Interviewer: The target is a LytR/AlgR family response regulator transcription factor from Bacteroidota.

Target sequence: RPSPELPETPYLLVNVNKKRVKIFLADILYIESKKEYINIVTSQQAYLTKYPLGEIDQQLDKARFIRIHRSFIVAKEKIRAFNSAEVEIGGEQIPIGRSYKELVLSMLGEPLG

Starting binder: SVREEIREIKREIEETLSEIFKNFPDVVLKIPGGSARAARRYFEWRLRRAKGEPEELRELFRRMIELYERLEKLQ

Modelled complex:
């Protein structure tokens, strides 16, 4: 039988409620810091796991994920719209942190209005 | 056979991952897709950044590196 190469897309392995969960990076809209936890939000559901936002930031591909706020990392390809103050993802308005604005706008480009 | 060796290595990988998450439940791993080489390189990067983590976890990362290296050589 044919045995084509089946590339797997990259994913996170995390503990959620004592279960090991596979979360594909392509499904992630954004990741929000909630104290000792991060909330990994996908198009299907959200996953809460005990992990620092800065640590996951170090693992994620910067070409695909941008830290835009002390509390938020967003998937660049999922941004529907943005201005100097916020990005729109999945119907949510996510703020751009004051100290993040220069870098984020340089990476996303200048908004038209 | 080569197919049988690959299946066995993948089983050992799964067992090692299970041990990692059982003993270190706050671990988050990013598994790059595509190849055993990419996975090996990820765990090498992870090990270099694991200074200050428990030696048992570091040994499990070394085990992952060894397993993906073996898989890489068979593919």
């Amino acid at each position: 039988r044919p045995s084509p190469e089946l590339p797997e897309t990259p994913y996170l392995l995390v503990n959620v409620n004592k279960k090991r969960v596979k979360i594909f990076l392509a499904d992630i809209l954004y990741i929000e810091s909630k104290k000792e936890y991060i909330n990994i939000v996908t198009s299907q559901q959200a996953y809460l796991t005990k992990y620092p936002l800065g640590e996951i930031d170090q693992q994620l591909d910067k070409a695909r994920f941008i830290r835009i706020h002390r509390s938020f990392i967003v998937a660049k390809e999922k941004i529907r719209a943005f201005n100097s103050a916020e990005v729109e993802i999945g119907g949510e308005q996510i703020p751009i942190g004051r100290s993040y604005k220069e870098l984020v706008l340089s990476m996303l480009g200048e908004p038209l209005g | 056979s080569v197919r049988e060796e690959i299946r066995e290595i993948k089983r050992e990988i799964e067992e090692t991952l299970s041990e990692i998450f059982k003993n270190f439940p706050d671990v988050v791993l990013k598994i790059p897709g595509g190849s055993a080489r990419a996975a090996r390189r990820y765990f090498e990067w992870r090990l270099r950044r694991a200074k200050g983590e428990p030696e048992e976890l570091r040994e499990l990362f070394r085990r992952m590196i060894e397993l993906y290296e073996r898989l890489e050589k068979l593919q």

Designer: All structures and binding effects here are computed predictions, not measurements.

Interviewer: Binder F21, in the first helix, packs against target L13, V14 and R20. Does F21L weaken binding?

Designer: Yes, it is predicted to. Leucine touches target L13, V14 and N15 but misses R20, and binder I31 loses L13. The smaller side chain probably covers this patch less well.

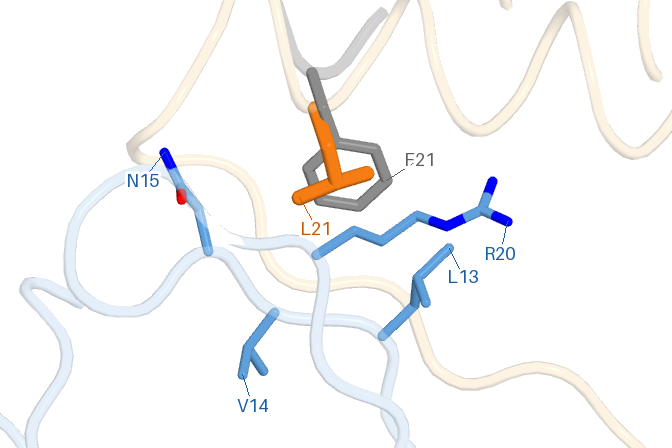
F21L beside target L13, V14, N15 and R20, with the old side chain gray, the new one orange and the target blue. Only one of the repeated predictions is pictured each time, with dashes for its possible hydrogen bonds; a bond that most other predictions lack is treated as absent in the text.

Interviewer: Explain what D26N, L29V and L71Y do. Binder D26 rests on target K50, L29 pairs its backbone with target L13, and L71 has no lasting contact.

Designer: They enhance predicted binding and become the running best. These positions keep their contacts, while binder K30 loses some, so the gain is unexplained. Valine's preference for strands might contribute.

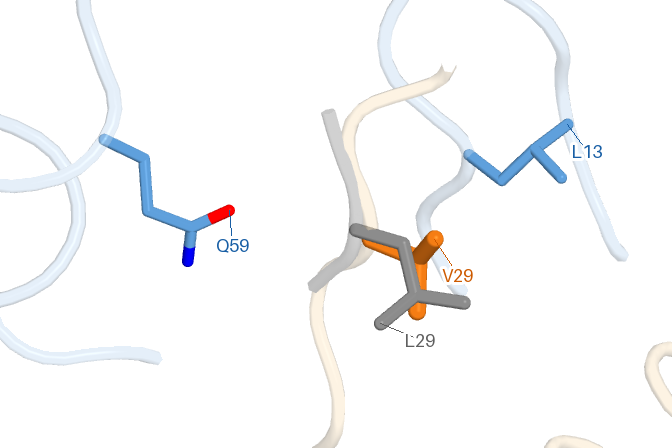
L29V with target L13 and Q59.

Interviewer: What happens with S18E, V29I and K30G? Binder S18 grazes target R20, V29 pairs with target L13, and K30 contacts target L12 and Q59.

Designer: Predicted binding gets weaker. E18 and I29 behave like their predecessors, but G30 has only a backbone hydrogen bond to target Q59. Glycine leaves L12 uncovered and may loosen the strand.

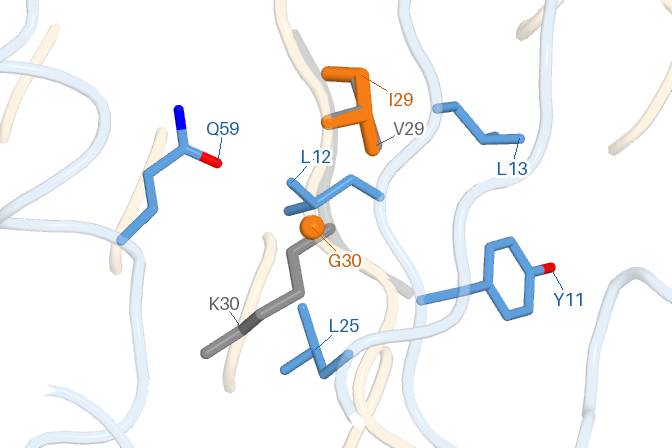
K30G and V29I with target Y11, L12, L13, L25 and Q59.

Interviewer: Binder E14 forms a salt bridge with target R20, which S18 and F21 also touch. Are E14M, S18G and F21L an upgrade?

Designer: No, a large predicted downgrade. Uncharged methionine loses the bridge, and L21 misses target V14. Glycine may also destabilize the helix, so the blame could be shared.

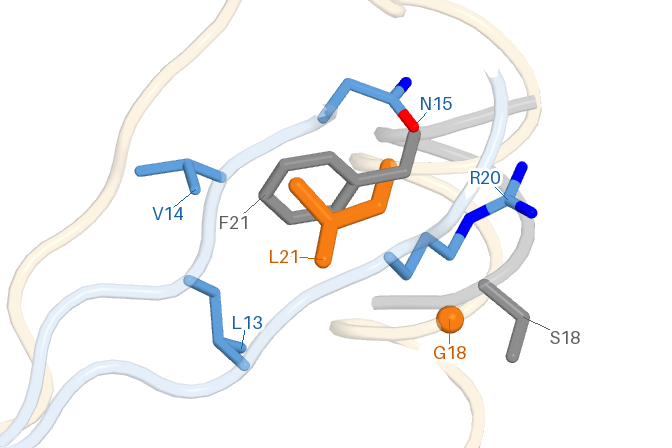
F21L and S18G with target L13, V14, N15 and R20.

Interviewer: Binder N26 touches target K50, V28 packs on target V14 and Y51, and W45 on target Q58 and Q59. Good or bad: N26D, V28L and W45S?

Designer: Very bad, by prediction. D26 leaves target K50 and L28 adds I56, while S45 holds no contact and binder R49 loses target E55 and Q58. Removing tryptophan's broad face from the target helix is a plausible cause.

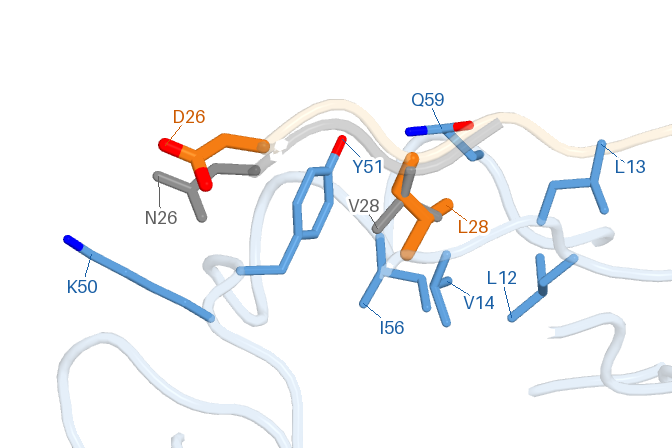
V28L and N26D with target V14, K50, Y51 and I56.

Interviewer: Binder R3 has no regular partner, E14 bridges to target R20, and P25's backbone bonds to target N15. Are R3V, E14F and P25V likely to strengthen binding?

Designer: No, they probably weaken it greatly, and no reliable complex emerges. Phenylalanine cannot form the salt bridge, though its effect isn't isolated.

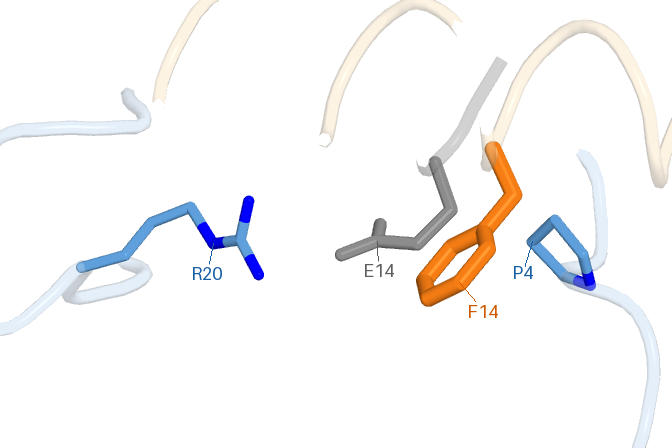
E14F with target P4 and R20.

Interviewer: Does P25K alone, at that loop contact with target N15, make a weaker binder?

Designer: No, a stronger one in the model, and the new running best. The bond persists, binder F24's backbone also bonds to N15, V28 reaches target I56, and R46 packs on target Q59. Releasing proline's constraint may let the loop settle.

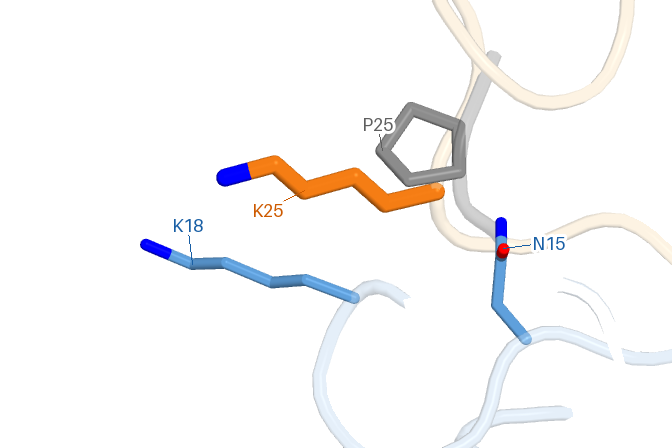
P25K with target N15 and K18.

Interviewer: Binder V27, in the same loop, brushes target L13, V14, N15 and Y51. Explain what V27Y does.

Designer: It sharply impairs predicted binding. Tyrosine only brushes the same residues, and although binder V28 gains target L12, F24 loses its bond to N15. The bulky ring may distort the loop.

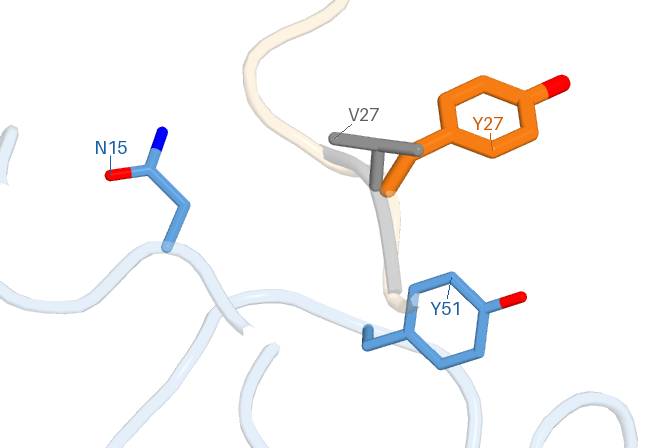
V27Y with target N15 and Y51.

Interviewer: Binder F21 now lies against target L13, V14, N15 and R20. What happens with F21V?

Designer: Predicted binding gets much weaker, and the binder shifts. Valine keeps only L13 and N15, binder L17 loses target L13, and E14 trades target R20 for K22. The phenyl ring seems to hold this helix in position.

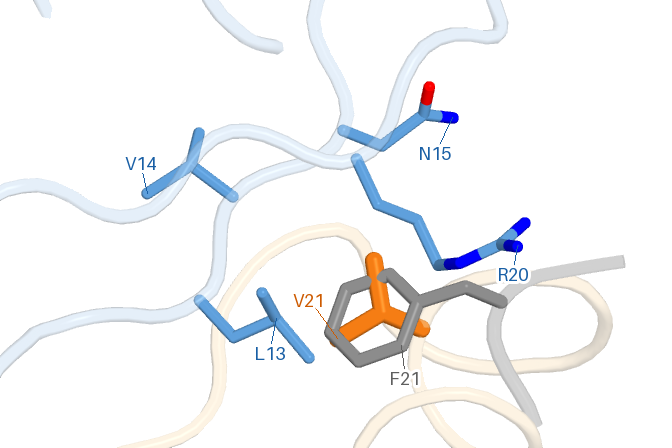
F21V with target L13, V14, N15 and R20.

Interviewer: Binder K30 contacts target L12 and Q59, R46 packs on Q59, and Y68 skims target L6. Are K30L, R46H and Y68F an upgrade?

Designer: No, a steep predicted downgrade. L30 adds target L25 and H46 keeps Q59, but F68 makes no lasting contact, binder V28 loses target I56, and Y42 loses its hydrogen bond to Q59. Those losses may matter, but no single change stands accused.

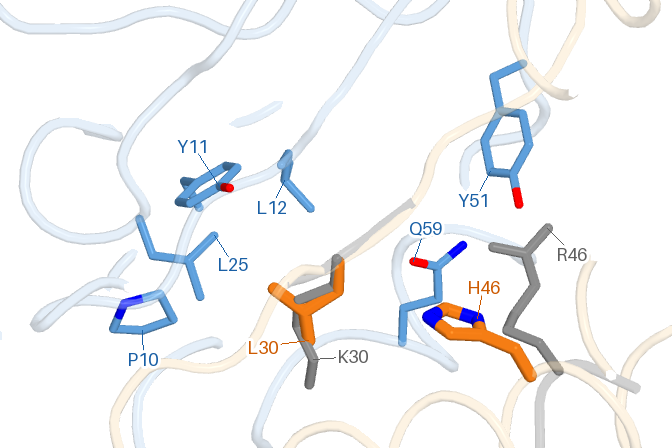
K30L and R46H with target L12, L25, Y51 and Q59.

Interviewer: Good or bad: F21W, V28F and R46I? Binder F21 covers the patch around target L13, V28 meets target V14, Y51 and I56, and R46 meets target Q59.

Designer: Very bad in the prediction, with no trustworthy placement. Larger rings at 21 and 28 may crowd the interface.

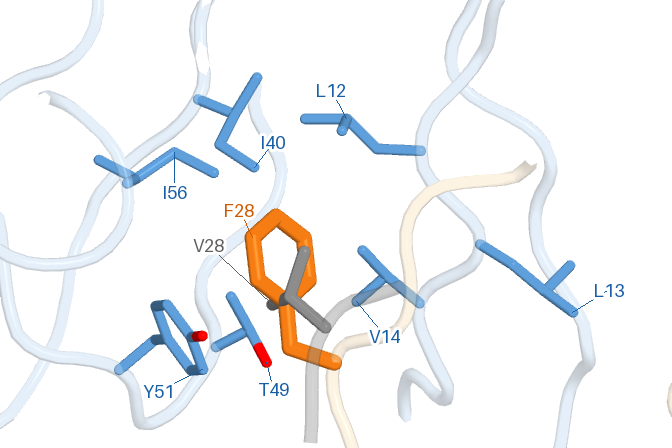
V28F with target L12, V14, Y51 and I56.

Interviewer: Are E14Y, F21S and W45Q likely to strengthen binding? The old residues hold target R20, the L13 patch, and Q58 and Q59, respectively.

Designer: No, they probably weaken it severely, and the binding position is uncertain. Losing a salt bridge and both aromatic faces presumably removes too much support.

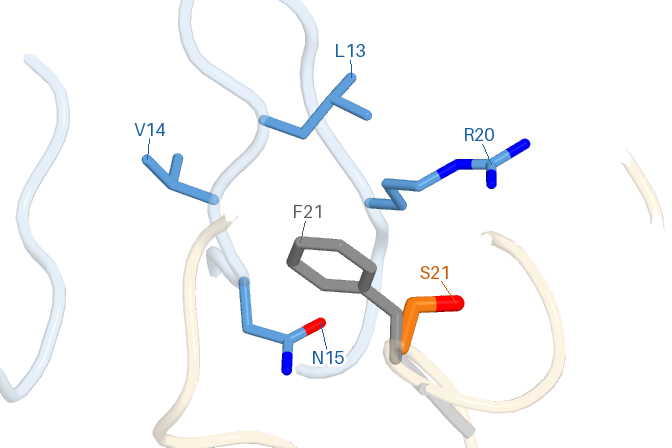
F21S laid onto the earlier design's pose, with target L13, V14, N15 and R20.

Interviewer: Binder V29 pairs backbones with target L13. Does V29Y weaken binding?

Designer: Yes, greatly, as modelled; no convincing complex forms. Leucine, valine and isoleucine all preserve that pairing, so tyrosine may simply be too bulky.

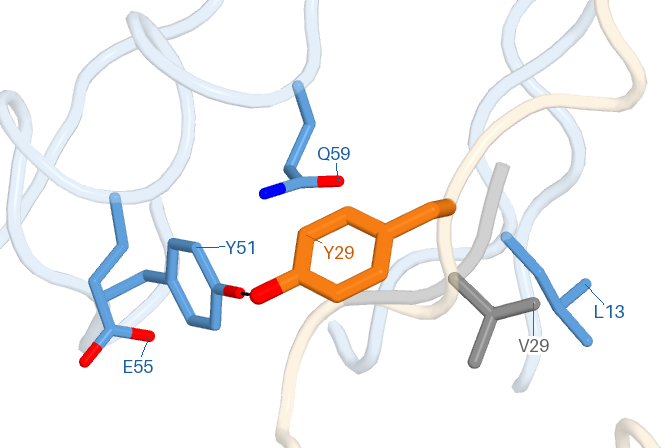
V29Y with target L13, Y51, E55 and Q59.

Interviewer: Explain what I6R, K10L and K30L do. Binder I6 has no stable contact, K10 touches target E5, and K30 contacts target L12 and Q59.

Designer: They enhance predicted binding and are carried forward. R6 stays free, L10 spreads across target P4, E5 and L6, and L30 packs on target L12 and L25, though binder V28 loses I56. Added hydrophobic packing probably helps. K30L also appeared in a losing variant, so it can't take sole credit.

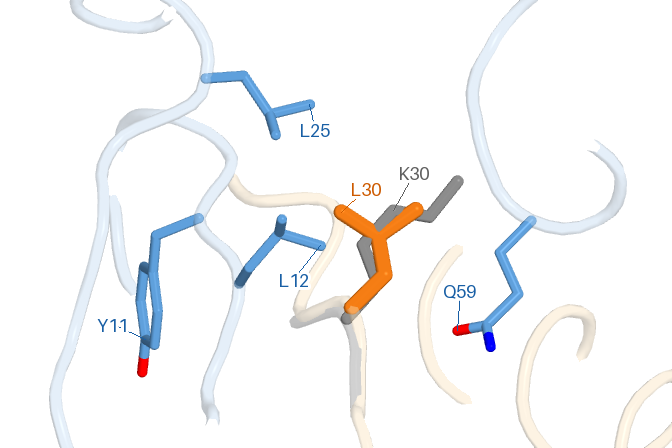
K30L with target Y11, L12, L25 and Q59.

Interviewer: What happens with R7W, S18Q and F21W? Binder R7 grazes target P4, S18 grazes target R20, and F21 covers target L13, V14 and R20.

Designer: Predicted binding gets far weaker. W7 packs on P4 and Q18 changes little, but W21 abandons L13 and V14 for target K19 and R20. Bonds to target N15 and Q59 are also lost. Tryptophan may not fit phenylalanine's place.

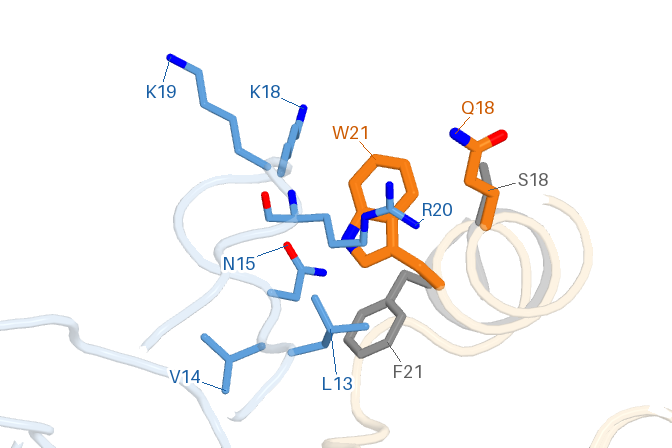
F21W and S18Q with target L13, V14, K19 and R20.

Interviewer: Are F21Y, A36S and Y68I an upgrade? Binder F21 occupies that same patch, while A36 and Y68 lightly touch target L6.

Designer: No, a major predicted downgrade. Y21 keeps the packing and hydrogen-bonds to target L13's backbone, S36 still skims L6, and I68 loses it. Binder V28 even gains contacts, so the interface doesn't explain the drop.

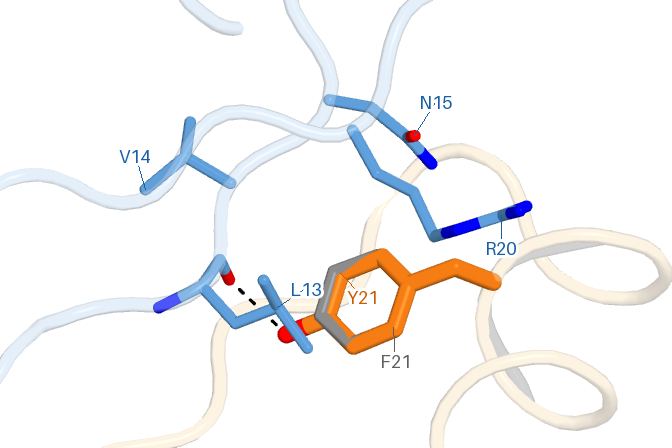
F21Y with target L13, V14, N15 and R20.

Interviewer: Binder R46, in the second helix, packs against and hydrogen-bonds to target Q59. Good or bad: R46Y?

Designer: Neither, by prediction, so R46 stays. Tyrosine does both jobs, suggesting that reach and hydrogen bonding matter more here than charge.

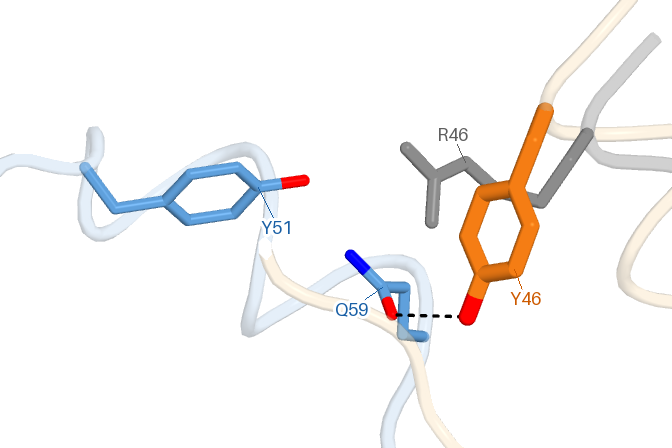
R46Y with target Y51 and Q59.

Interviewer: Binder L10 lies across target P4, E5 and L6. Is L10F likely to strengthen binding?

Designer: No, it's probably neutral, and leucine stays. Phenylalanine packs only on E5, so this target loop may be forgiving.

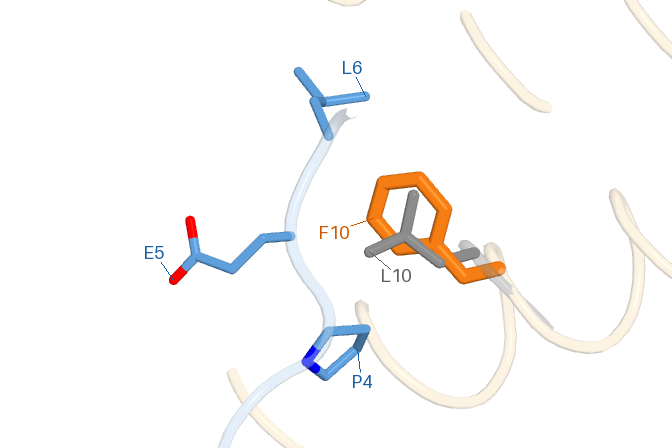
L10F with target P4, E5 and L6.

Interviewer: Which design is best overall?

Designer: The one carrying I6R, K10L, P25K, D26N, L29V, K30L and L71Y. It has a confidently modelled interface and is predicted to bind far better than the start.

Final binder: SVREERREILREIEETLSEIFKNFKNVVVLIPGGSARAARRYFEWRLRRAKGEPEELRELFRRMIELYERYEKLQ

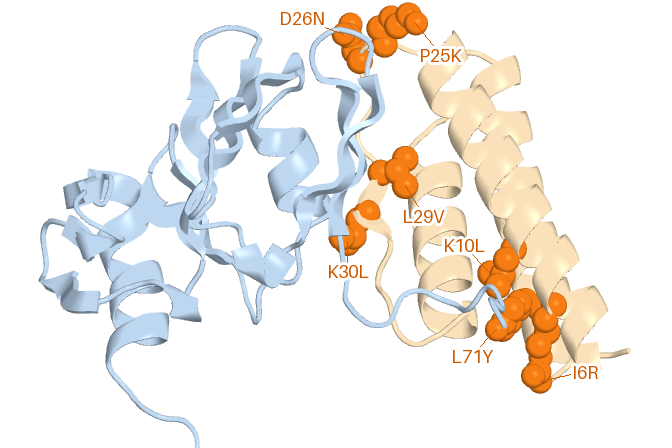
The final complex, with the target pale blue, the binder pale orange and changed side chains as orange spheres.

Interviewer: What does this target want from a binder?

Designer: The predictions favor a strand that pairs binder V29 and I31 with target L13 and Y11, with aliphatic side chains and L30 covering target L12 and L25. The preceding loop does best without proline at 25, bonding through its backbone to target N15, with compact V28 against target V14 and Y51.

In the first helix, they favor phenylalanine at 21 on target L13, V14 and R20, supported by L17 and an acidic residue at 14 opposite R20. Position 10 accepts leucine or phenylalanine. In the second, they favor W45 against target Q58 and Q59, with Y42 and either arginine or tyrosine at 46 hydrogen-bonding to Q59.

The clearest predicted liabilities are shrinking F21 and putting tyrosine at 27 or 29. Larger rings at 21, glycine at 30, and replacing E14 or W45 also look risky, though that evidence comes only from combined changes.